# A minibinder at the strand edge of transketolase

A tyrosine on a short helix was the most distinctive residue of this site on a Pseudomonadota transketolase. Nearby ran a β-strand bearing an arginine, with another helix on its far side. The binder was a 63-residue miniprotein.

Target sequence: MIIIATGSEVDLAVGAQASLKDEGIHARVVSMACTQAFDRQDQAYKDSVLTPGVKRISVEAGVTDYWRKYVGLDGACVGIDTYGESAPGKVVFEHFGFTVDNVVKTAKSVL

Starting binder: GRSRRYLFVRARNRDDPDIEVYFIIAAEDDREVRRILRRIARRAREEYGLDPVDEFRKRSESQ

In silico complex, binder last:
Amino acid sequence: MIIIATGSEVDLAVGAQASLKDEGIHARVVSMACTQAFDRQDQAYKDSVLTPGVKRISVEAGVTDYWRKYVGLDGACVGIDTYGESAPGKVVFEHFGFTVDNVVKTAKSVL
Amino acid sequence: GRSRRYLFVRARNRDDPDIEVYFIIAAEDDREVRRILRRIARRAREEYGLDPVDEFRKRSESQ
């Protein structure tokens, strides 16, 4: 399976990769800091990174609709989709589900 | 040239080649390319226990 992440969320994806390996599940991590760089490659390269038929999830603290293009209809996105919701002034990253455990659970949910 | 550089790095664990991370990122010029590649290699080695095994760069085609 494939976990796509950006920024500090790559640390969570790598942590999830290790946890999934302990359960016999192989996960590739893709740090896609520049989606334009990916989009402009030929299909052979795109398929070498986001292998057809392999399940995909995304992890980024932001709206998830952007990542649907990369994870597909069967994939899942970890993000923040609520517009206008009040966030605590000092929002804890884990409050929004950005934990290794939740990334592992999300990854398993698409298998 | 004036276009950005796209960087593509694959890092892999020495003992288990299925443990891999891809990095796909942009740089503004050749000086930044060197800094970013060094940062990626350091992060991969020090934080993730991975070695860079493939890298390439391309110019942006949007000029």

All structures and binding outcomes here were computed, and none was measured at the bench.

The binder's second strand paired with the target's backbone from Val29 to Cys34. Its first and third strands faced the target's Tyr45 and neighboring residues, while its first helix met the target's Val10, Asp11 and Val14. Each step mutated the working design, meaning the best binder so far, which changed only when a variant surpassed it.

## The pairing strand and the loop before it

Step 1. Consider isoleucine 24 to leucine, which was predicted to worsen binding greatly. In the binder's second strand, Ile24 had made backbone hydrogen bonds to the target's Ser31, Ala33 and Cys34 and rested against Met32, Ala37 and Phe38. With leucine, no reliable complex emerged. Isoleucine branches at the β-carbon and favors strands, so shape probably mattered beyond hydrophobicity. Ile24 stayed.

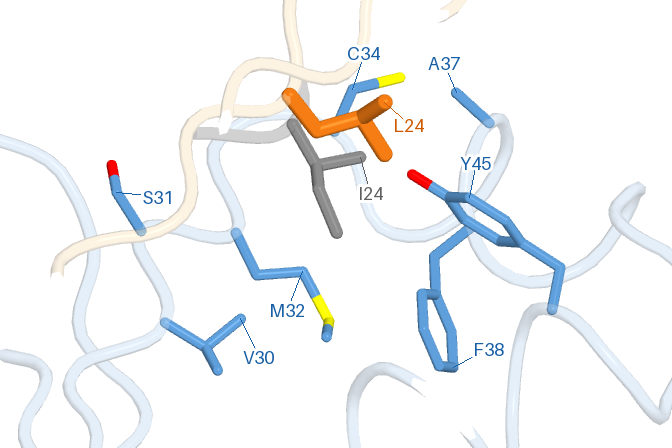
Isoleucine 24 to leucine near the target's Met32, Ala37 and Phe38, with the old side chain gray, the new one orange and target residues blue. These views use one predicted model apiece and draw its polar contacts as dashes; a bond that most other predictions lack is treated as absent in the text.

Step 2. For aspartate 18 to arginine, the prediction was improved binding. In this binder loop, aspartate had only leaned on the target's His26, whereas arginine added a hydrogen bond to it. The longer reach apparently outweighed the loss of a salt bridge between binder Asp16 and target Lys21. This variant became the working design.

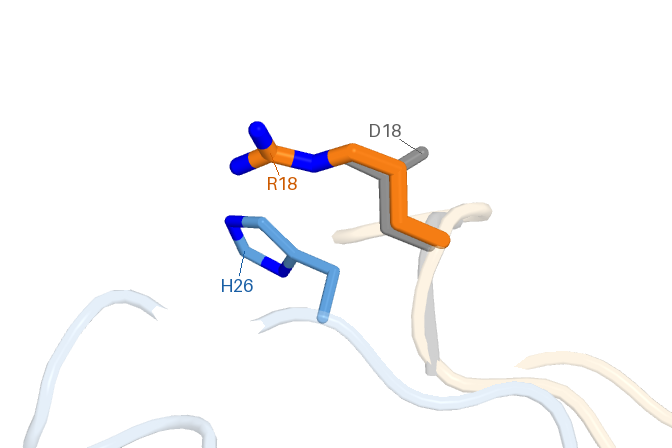
Aspartate 18 to arginine beside the target's His26.

Step 3. Predicted binding after arginine 18 to glutamate was about the same. Glutamate also touched and hydrogen-bonded to the target's His26. The binder's Asp16 regained its salt bridge, while its Tyr6 lost a hydrogen bond to target Gln36. Since opposite charges served alike, reach seemed more important than sign, as suits a histidine that can donate or accept hydrogen bonds. Arg18 was retained.

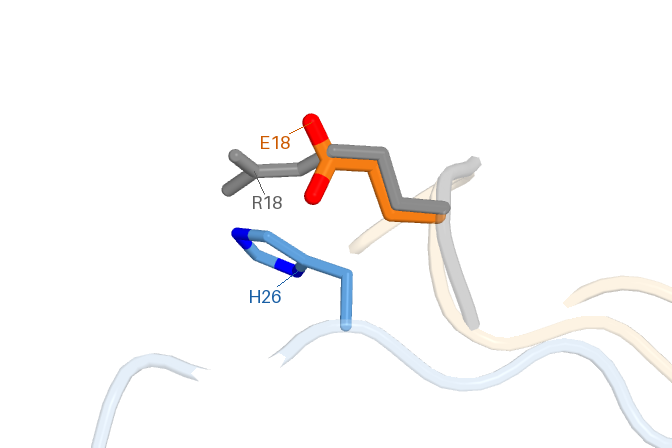
Arginine 18 to glutamate beside the target's His26.

## The flanking helices

Step 4. In the modelled complex, arginine 43 to leucine was roughly affinity-neutral. From the binder's first helix, arginine had formed a salt bridge with the target's Asp11 and a hydrogen bond to the Gly7 backbone. Leucine made no lasting contact. Those polar links may have repaid little more than the cost of displacing water. The working design was unchanged.

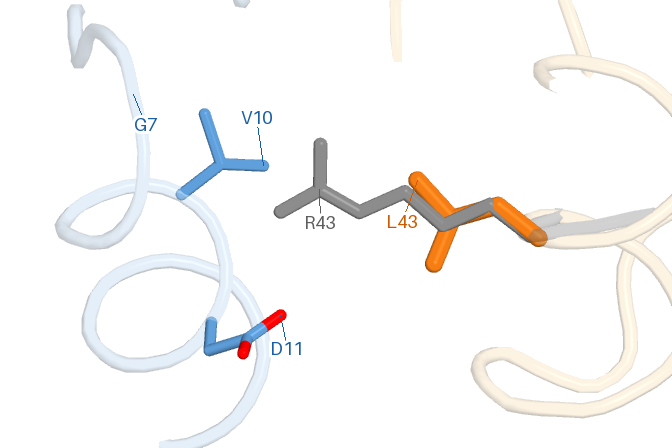
Arginine 43 to leucine near the target's Gly7, Val10 and Asp11.

Step 5. Against the working design, phenylalanine 8 to glutamine with phenylalanine 56 to methionine was computed to be far worse. On the binder's first strand, Phe8 had covered the target's Ala37, Gln41 and Tyr45; glutamine kept only Tyr45, adding a hydrogen bond to it. On the third strand, Met56 touched Tyr45 as Phe56 had, and the binder's Tyr6 rearranged its contacts. Losing broad aromatic surfaces was a plausible cause, although the mutations could not be judged separately. Neither was kept.

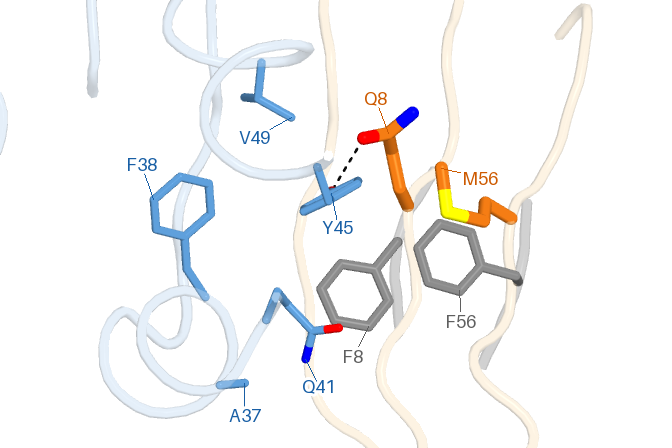
Phenylalanine 8 to glutamine and phenylalanine 56 to methionine around the target's Ala37, Gln41 and Tyr45.

## Along the paired strands

Step 6. Consider glutamate 20 to glutamine, which was expected to weaken binding. This second-strand position kept its backbone hydrogen bonds to the target's Gln17 and Val29, but lost its salt bridge and packing with Arg28. Glutamine is nearly the same size, so the missing negative charge was the likely cause. The return of the binder's Asp16 salt bridge did not compensate, and Glu20 stayed.

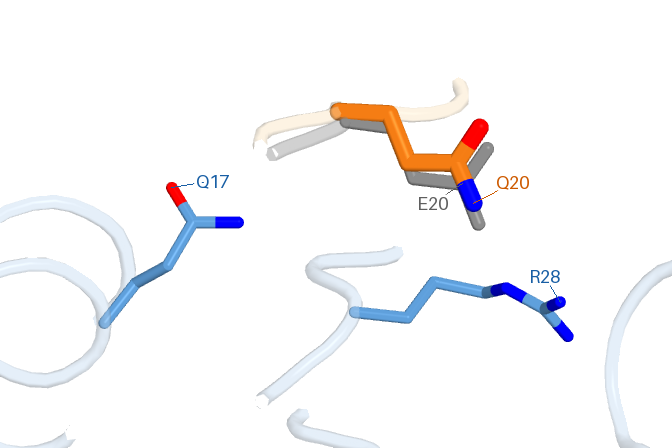
Glutamate 20 to glutamine near the target's Gln17 and Arg28.

Step 7. For phenylalanine 8 to alanine with isoleucine 25 to glutamate, the prediction was severely impaired binding. Ala8 left the target's Ala37 and Gln41 and only grazed Tyr45. In the second strand, Glu25 scarcely reached the target's Ala33, where isoleucine had rested, and the binder's Ile24 lost its backbone bond to target Cys34. Removing the ring and loosening the strand could each have contributed. The pair was discarded.

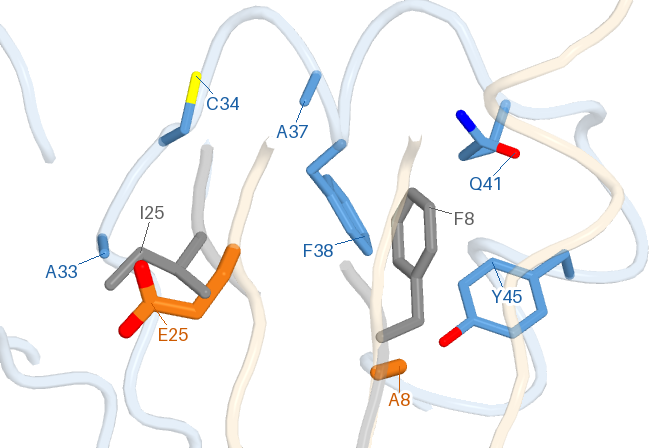
Phenylalanine 8 to alanine and isoleucine 25 to glutamate near the target's Ala33, Ala37, Gln41 and Tyr45.

Step 8. Predicted binding after tyrosine 22 to asparagine was far weaker. Midway along the binder's second strand, Tyr22 had lain against the target's Arg28, Val30 and Val49 while its backbone paired with Val29 and Ser31. The variant had no dependable placement. Small, polar and a poor strand former, asparagine probably suited neither the valines nor the pairing, and it was dropped.

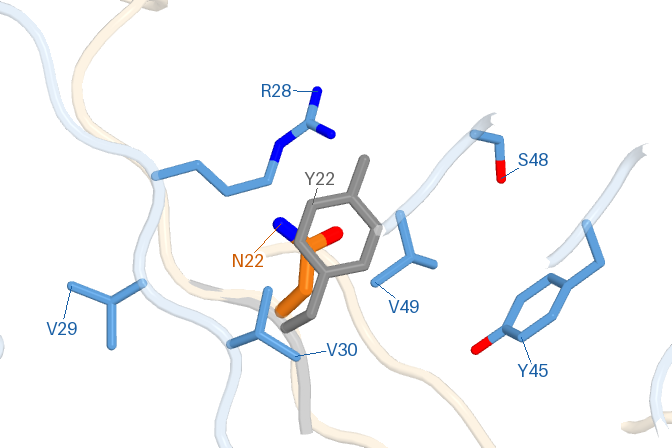
Tyrosine 22 to asparagine near the target's Arg28, Val30 and Val49.

Step 9. In the modelled complex, tyrosine 22 to isoleucine with isoleucine 25 to aspartate enhanced affinity. Ile22 gave up the target's Val30 but kept Arg28, Val49 and the backbone pairing, and Asp25 still touched Ala33. The binder's Arg4 gained a hydrogen bond to target Gln36, while its Arg10 came near the like-charged target Arg28. A nonpolar, strand-favoring residue at 22 was chemically reasonable, but neither mutation could take sole credit. Both entered the working design.

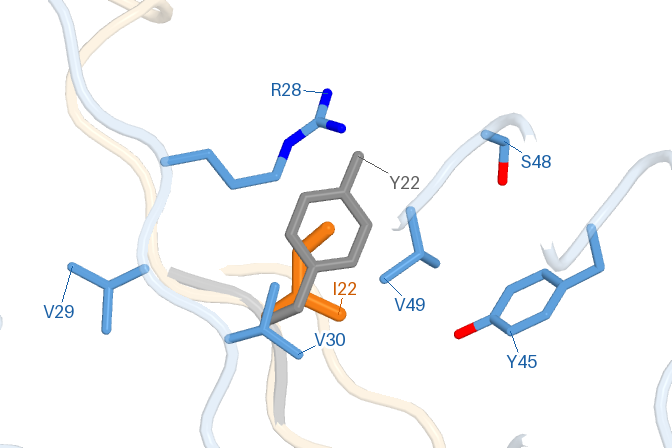
Tyrosine 22 to isoleucine near the target's Arg28, Val30 and Val49.

Step 10. Compared with that design, glutamate 20 to arginine with lysine 58 to tyrosine was computed to be much worse. Arg20 kept its backbone bonds but lost side-chain contact with the target's Arg28, whose charge it now shared. On the third strand, Tyr58 failed to replace lysine's hydrogen bond to target Gln41, and the binder's Phe56 left target Tyr45. A new salt bridge from binder Glu61 to target Arg40 was no rescue. Charge reversal was a likely contributor, given step 6, and the pair was set aside.

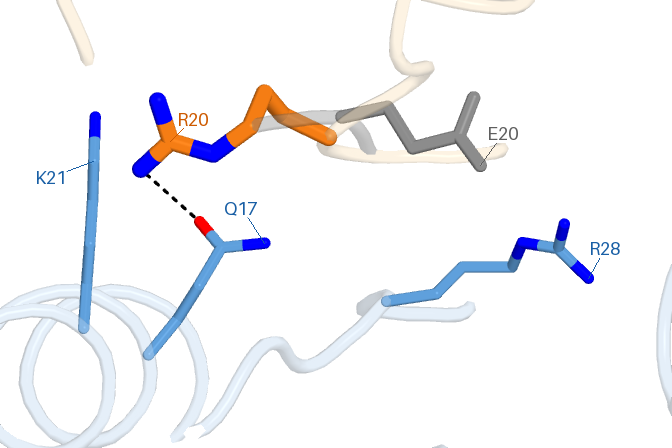
Glutamate 20 to arginine near the target's Gln17, Lys21 and Arg28.

Step 11. Consider aspartate 25 to asparagine, which was predicted to leave binding essentially alone. Aspartate had rested on the target's Ala33, whereas asparagine only brushed Ala33, Cys34 and Ala37. The binder's Arg10 gained hydrogen bonds to target Ser48, and its Tyr6 left target Cys34. Negative charge at 25 thus appeared unnecessary, though Asp25 remained.

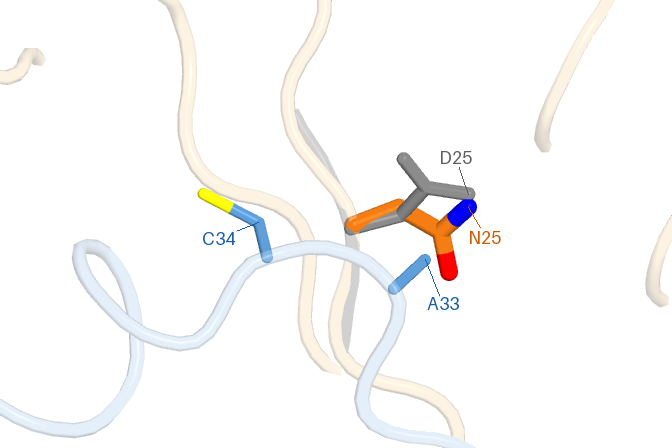
Aspartate 25 to asparagine beside the target's Ala33 and Cys34.

## The aromatic contacts on either side

Step 12. For tyrosine 48 to glycine, the prediction was greatly impaired binding. From the binder's first helix, Tyr48 had lain across the target's Val10, Asp11 and Val14 and hydrogen-bonded to Asp11. Glycine held none of these, and the binder's distant Phe56 and Lys58 also lost their partners. The tyrosine seemed to brace the whole arrangement, although glycine may also have loosened the helix. Tyr48 stayed.

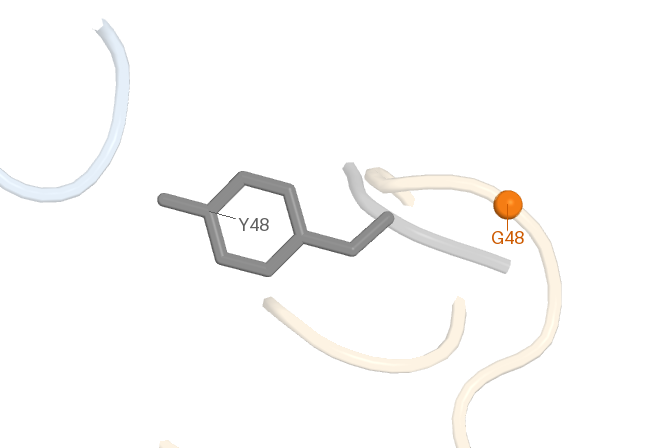
Tyrosine 48 to glycine, with the old binder laid onto the new pose and no target residue close enough to draw.

Step 13. Predicted binding after tyrosine 6 to aspartate with phenylalanine 8 to leucine was weaker. On the binder's first strand, Tyr6 had spread over the target's Cys34, Gln36, Ala37 and Arg40, hydrogen-bonding to the last. Aspartate still touched Ala37, formed a salt bridge with Arg40 and hydrogen-bonded to Gln41. Leu8 kept the target's Gln41 and Tyr45 but lost Ala37, and binder Phe56 again left Tyr45. The new polar links apparently could not replace the rings' coverage, and neither mutation was adopted.

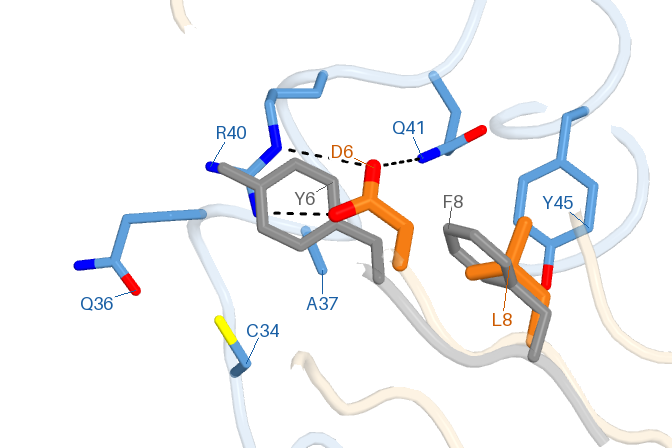
Tyrosine 6 to aspartate and phenylalanine 8 to leucine near the target's Ala37, Arg40, Gln41 and Tyr45.

## The charged positions and their neighbors

Step 14. In the modelled complex, glutamate 20 to alanine with arginine 43 to tyrosine sharply reduced affinity. Ala20 preserved the backbone bonds but lost the target's Arg28. Tyr43 replaced the salt bridge to target Asp11 with packing and a hydrogen bond, while binder Tyr48 slipped off target Val10. Earlier single mutations pointed toward position 20, but the new ring could also have disturbed its neighbor. The working design stood.

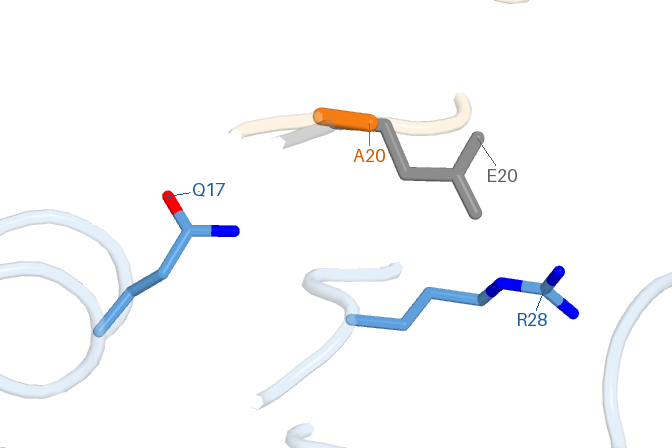
Glutamate 20 to alanine near the target's Gln17 and Arg28.

Step 15. Set beside the working design, lysine 58 to arginine was computed to be about equivalent. Lysine had hydrogen-bonded to the target's Gln41, which arginine merely skimmed. That bond, made by a flexible side chain, evidently contributed little. Lys58 was left in place.

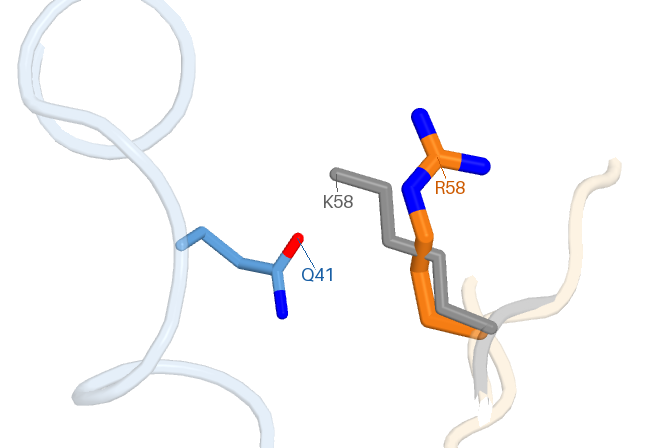
Lysine 58 to arginine beside the target's Gln41.

Step 16. Consider tyrosine 48 to lysine with phenylalanine 56 to aspartate, which was expected to worsen binding drastically. Charges replaced the rings that had met the target's Val10, Asp11 and Val14 on one side and Tyr45 on the other, and no trustworthy complex resulted. Lysine might have paired with Asp11, but both flanks probably needed nonpolar cover. The individual effects were unresolved, and neither mutation was kept.

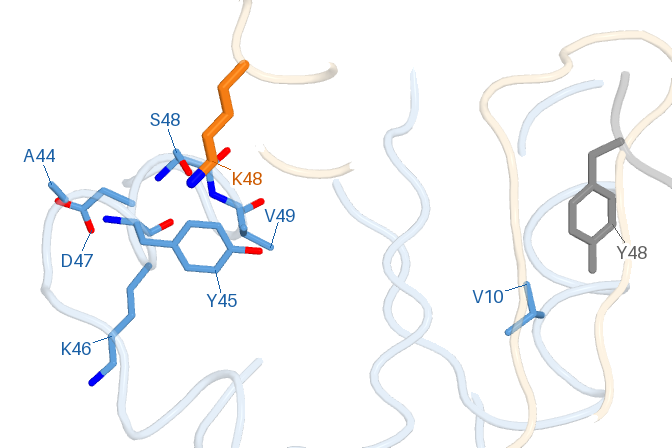
Tyrosine 48 to lysine, with the variant laid onto the earlier design's pose and the target's Val10, Tyr45 and Val49 among the residues drawn.

Step 17. For glutamate 20 to isoleucine with arginine 43 to glutamine, the prediction was heavily impaired binding. Ile20 lost the salt bridge and backbone bonds, only grazing the target's Arg28 and Val29, and Gln43 found no stable partner. The binder shifted, and its Phe56 and Lys58 disengaged. Because leucine had been tolerated at 43, losing Glu20 was the likelier cause. The pair was discarded.

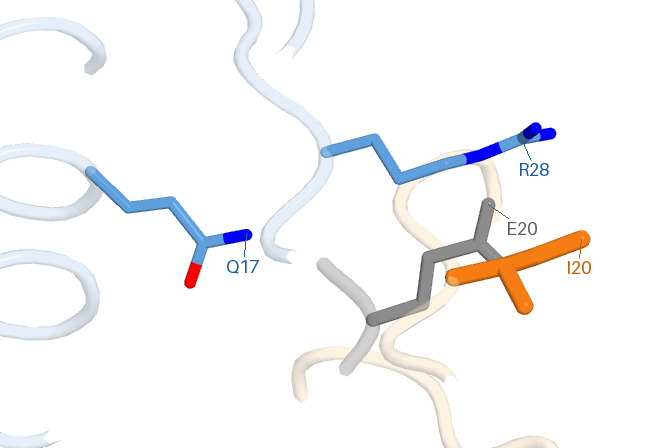
Glutamate 20 to isoleucine near the target's Gln17 and Arg28.

Step 18. Predicted binding after isoleucine 19 to arginine was about the same. In the loop before the binder's second strand, isoleucine had touched the target's Lys21; arginine instead lightly met Val14 and Gln17. The binder's Asp16 regained its salt bridge to Lys21, and its Arg10 hydrogen-bonded to target Ser48. These peripheral exchanges seemed to balance, and Ile19 remained.

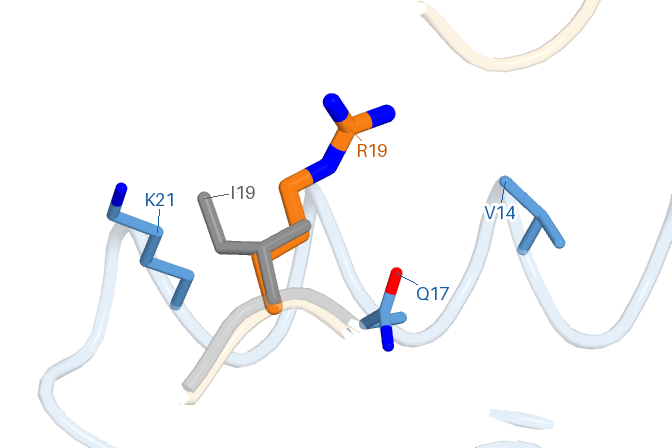
Isoleucine 19 to arginine near the target's Val14, Gln17 and Lys21.

## The whole interface

The best design overall came from step 9 and carried aspartate 18 to arginine, tyrosine 22 to isoleucine and isoleucine 25 to aspartate. It was predicted to bind far better than the start, through a confidently modelled interface.

Final binder: GRSRRYLFVRARNRDDPRIEVIFIDAAEDDREVRRILRRIARRAREEYGLDPVDEFRKRSESQ

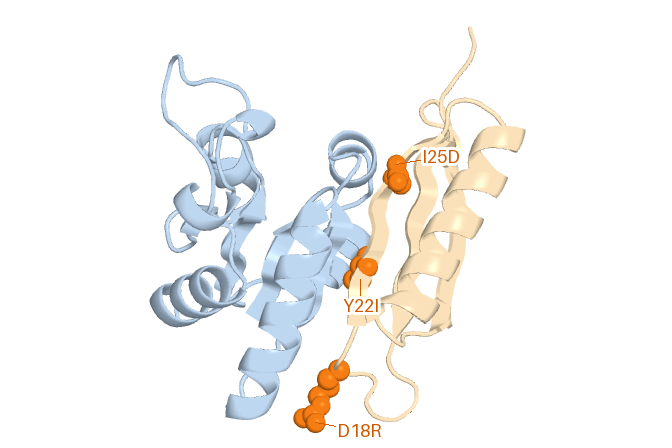
The final complex, with the target pale blue, the binder pale orange and the side chains that differ from the start as orange spheres.

The predictions favored a binder strand paired with the target from Val29 to Cys34. Along it, they favored glutamate at 20 facing the target's Arg28, a substantial hydrophobic residue at 22 over Val49, and isoleucine at 24 against Met32, Ala37 and Phe38. In the preceding loop, a long polar residue of either charge at 18 suited the target's His26.

On the flanks, they favored the binder's Tyr48 over target Val10, Asp11 and Val14, and its Tyr6, Phe8 and Phe56 along the surface from target Cys34 to Tyr45, although those three were changed only in combinations. Binder positions 19, 25, 43 and 58 each tolerated a single substitution.

The changes to avoid, by these predictions, were removing the negative charge at 20, placing asparagine at 22 or even leucine at 24, and trading the flanking rings for smaller or charged side chains.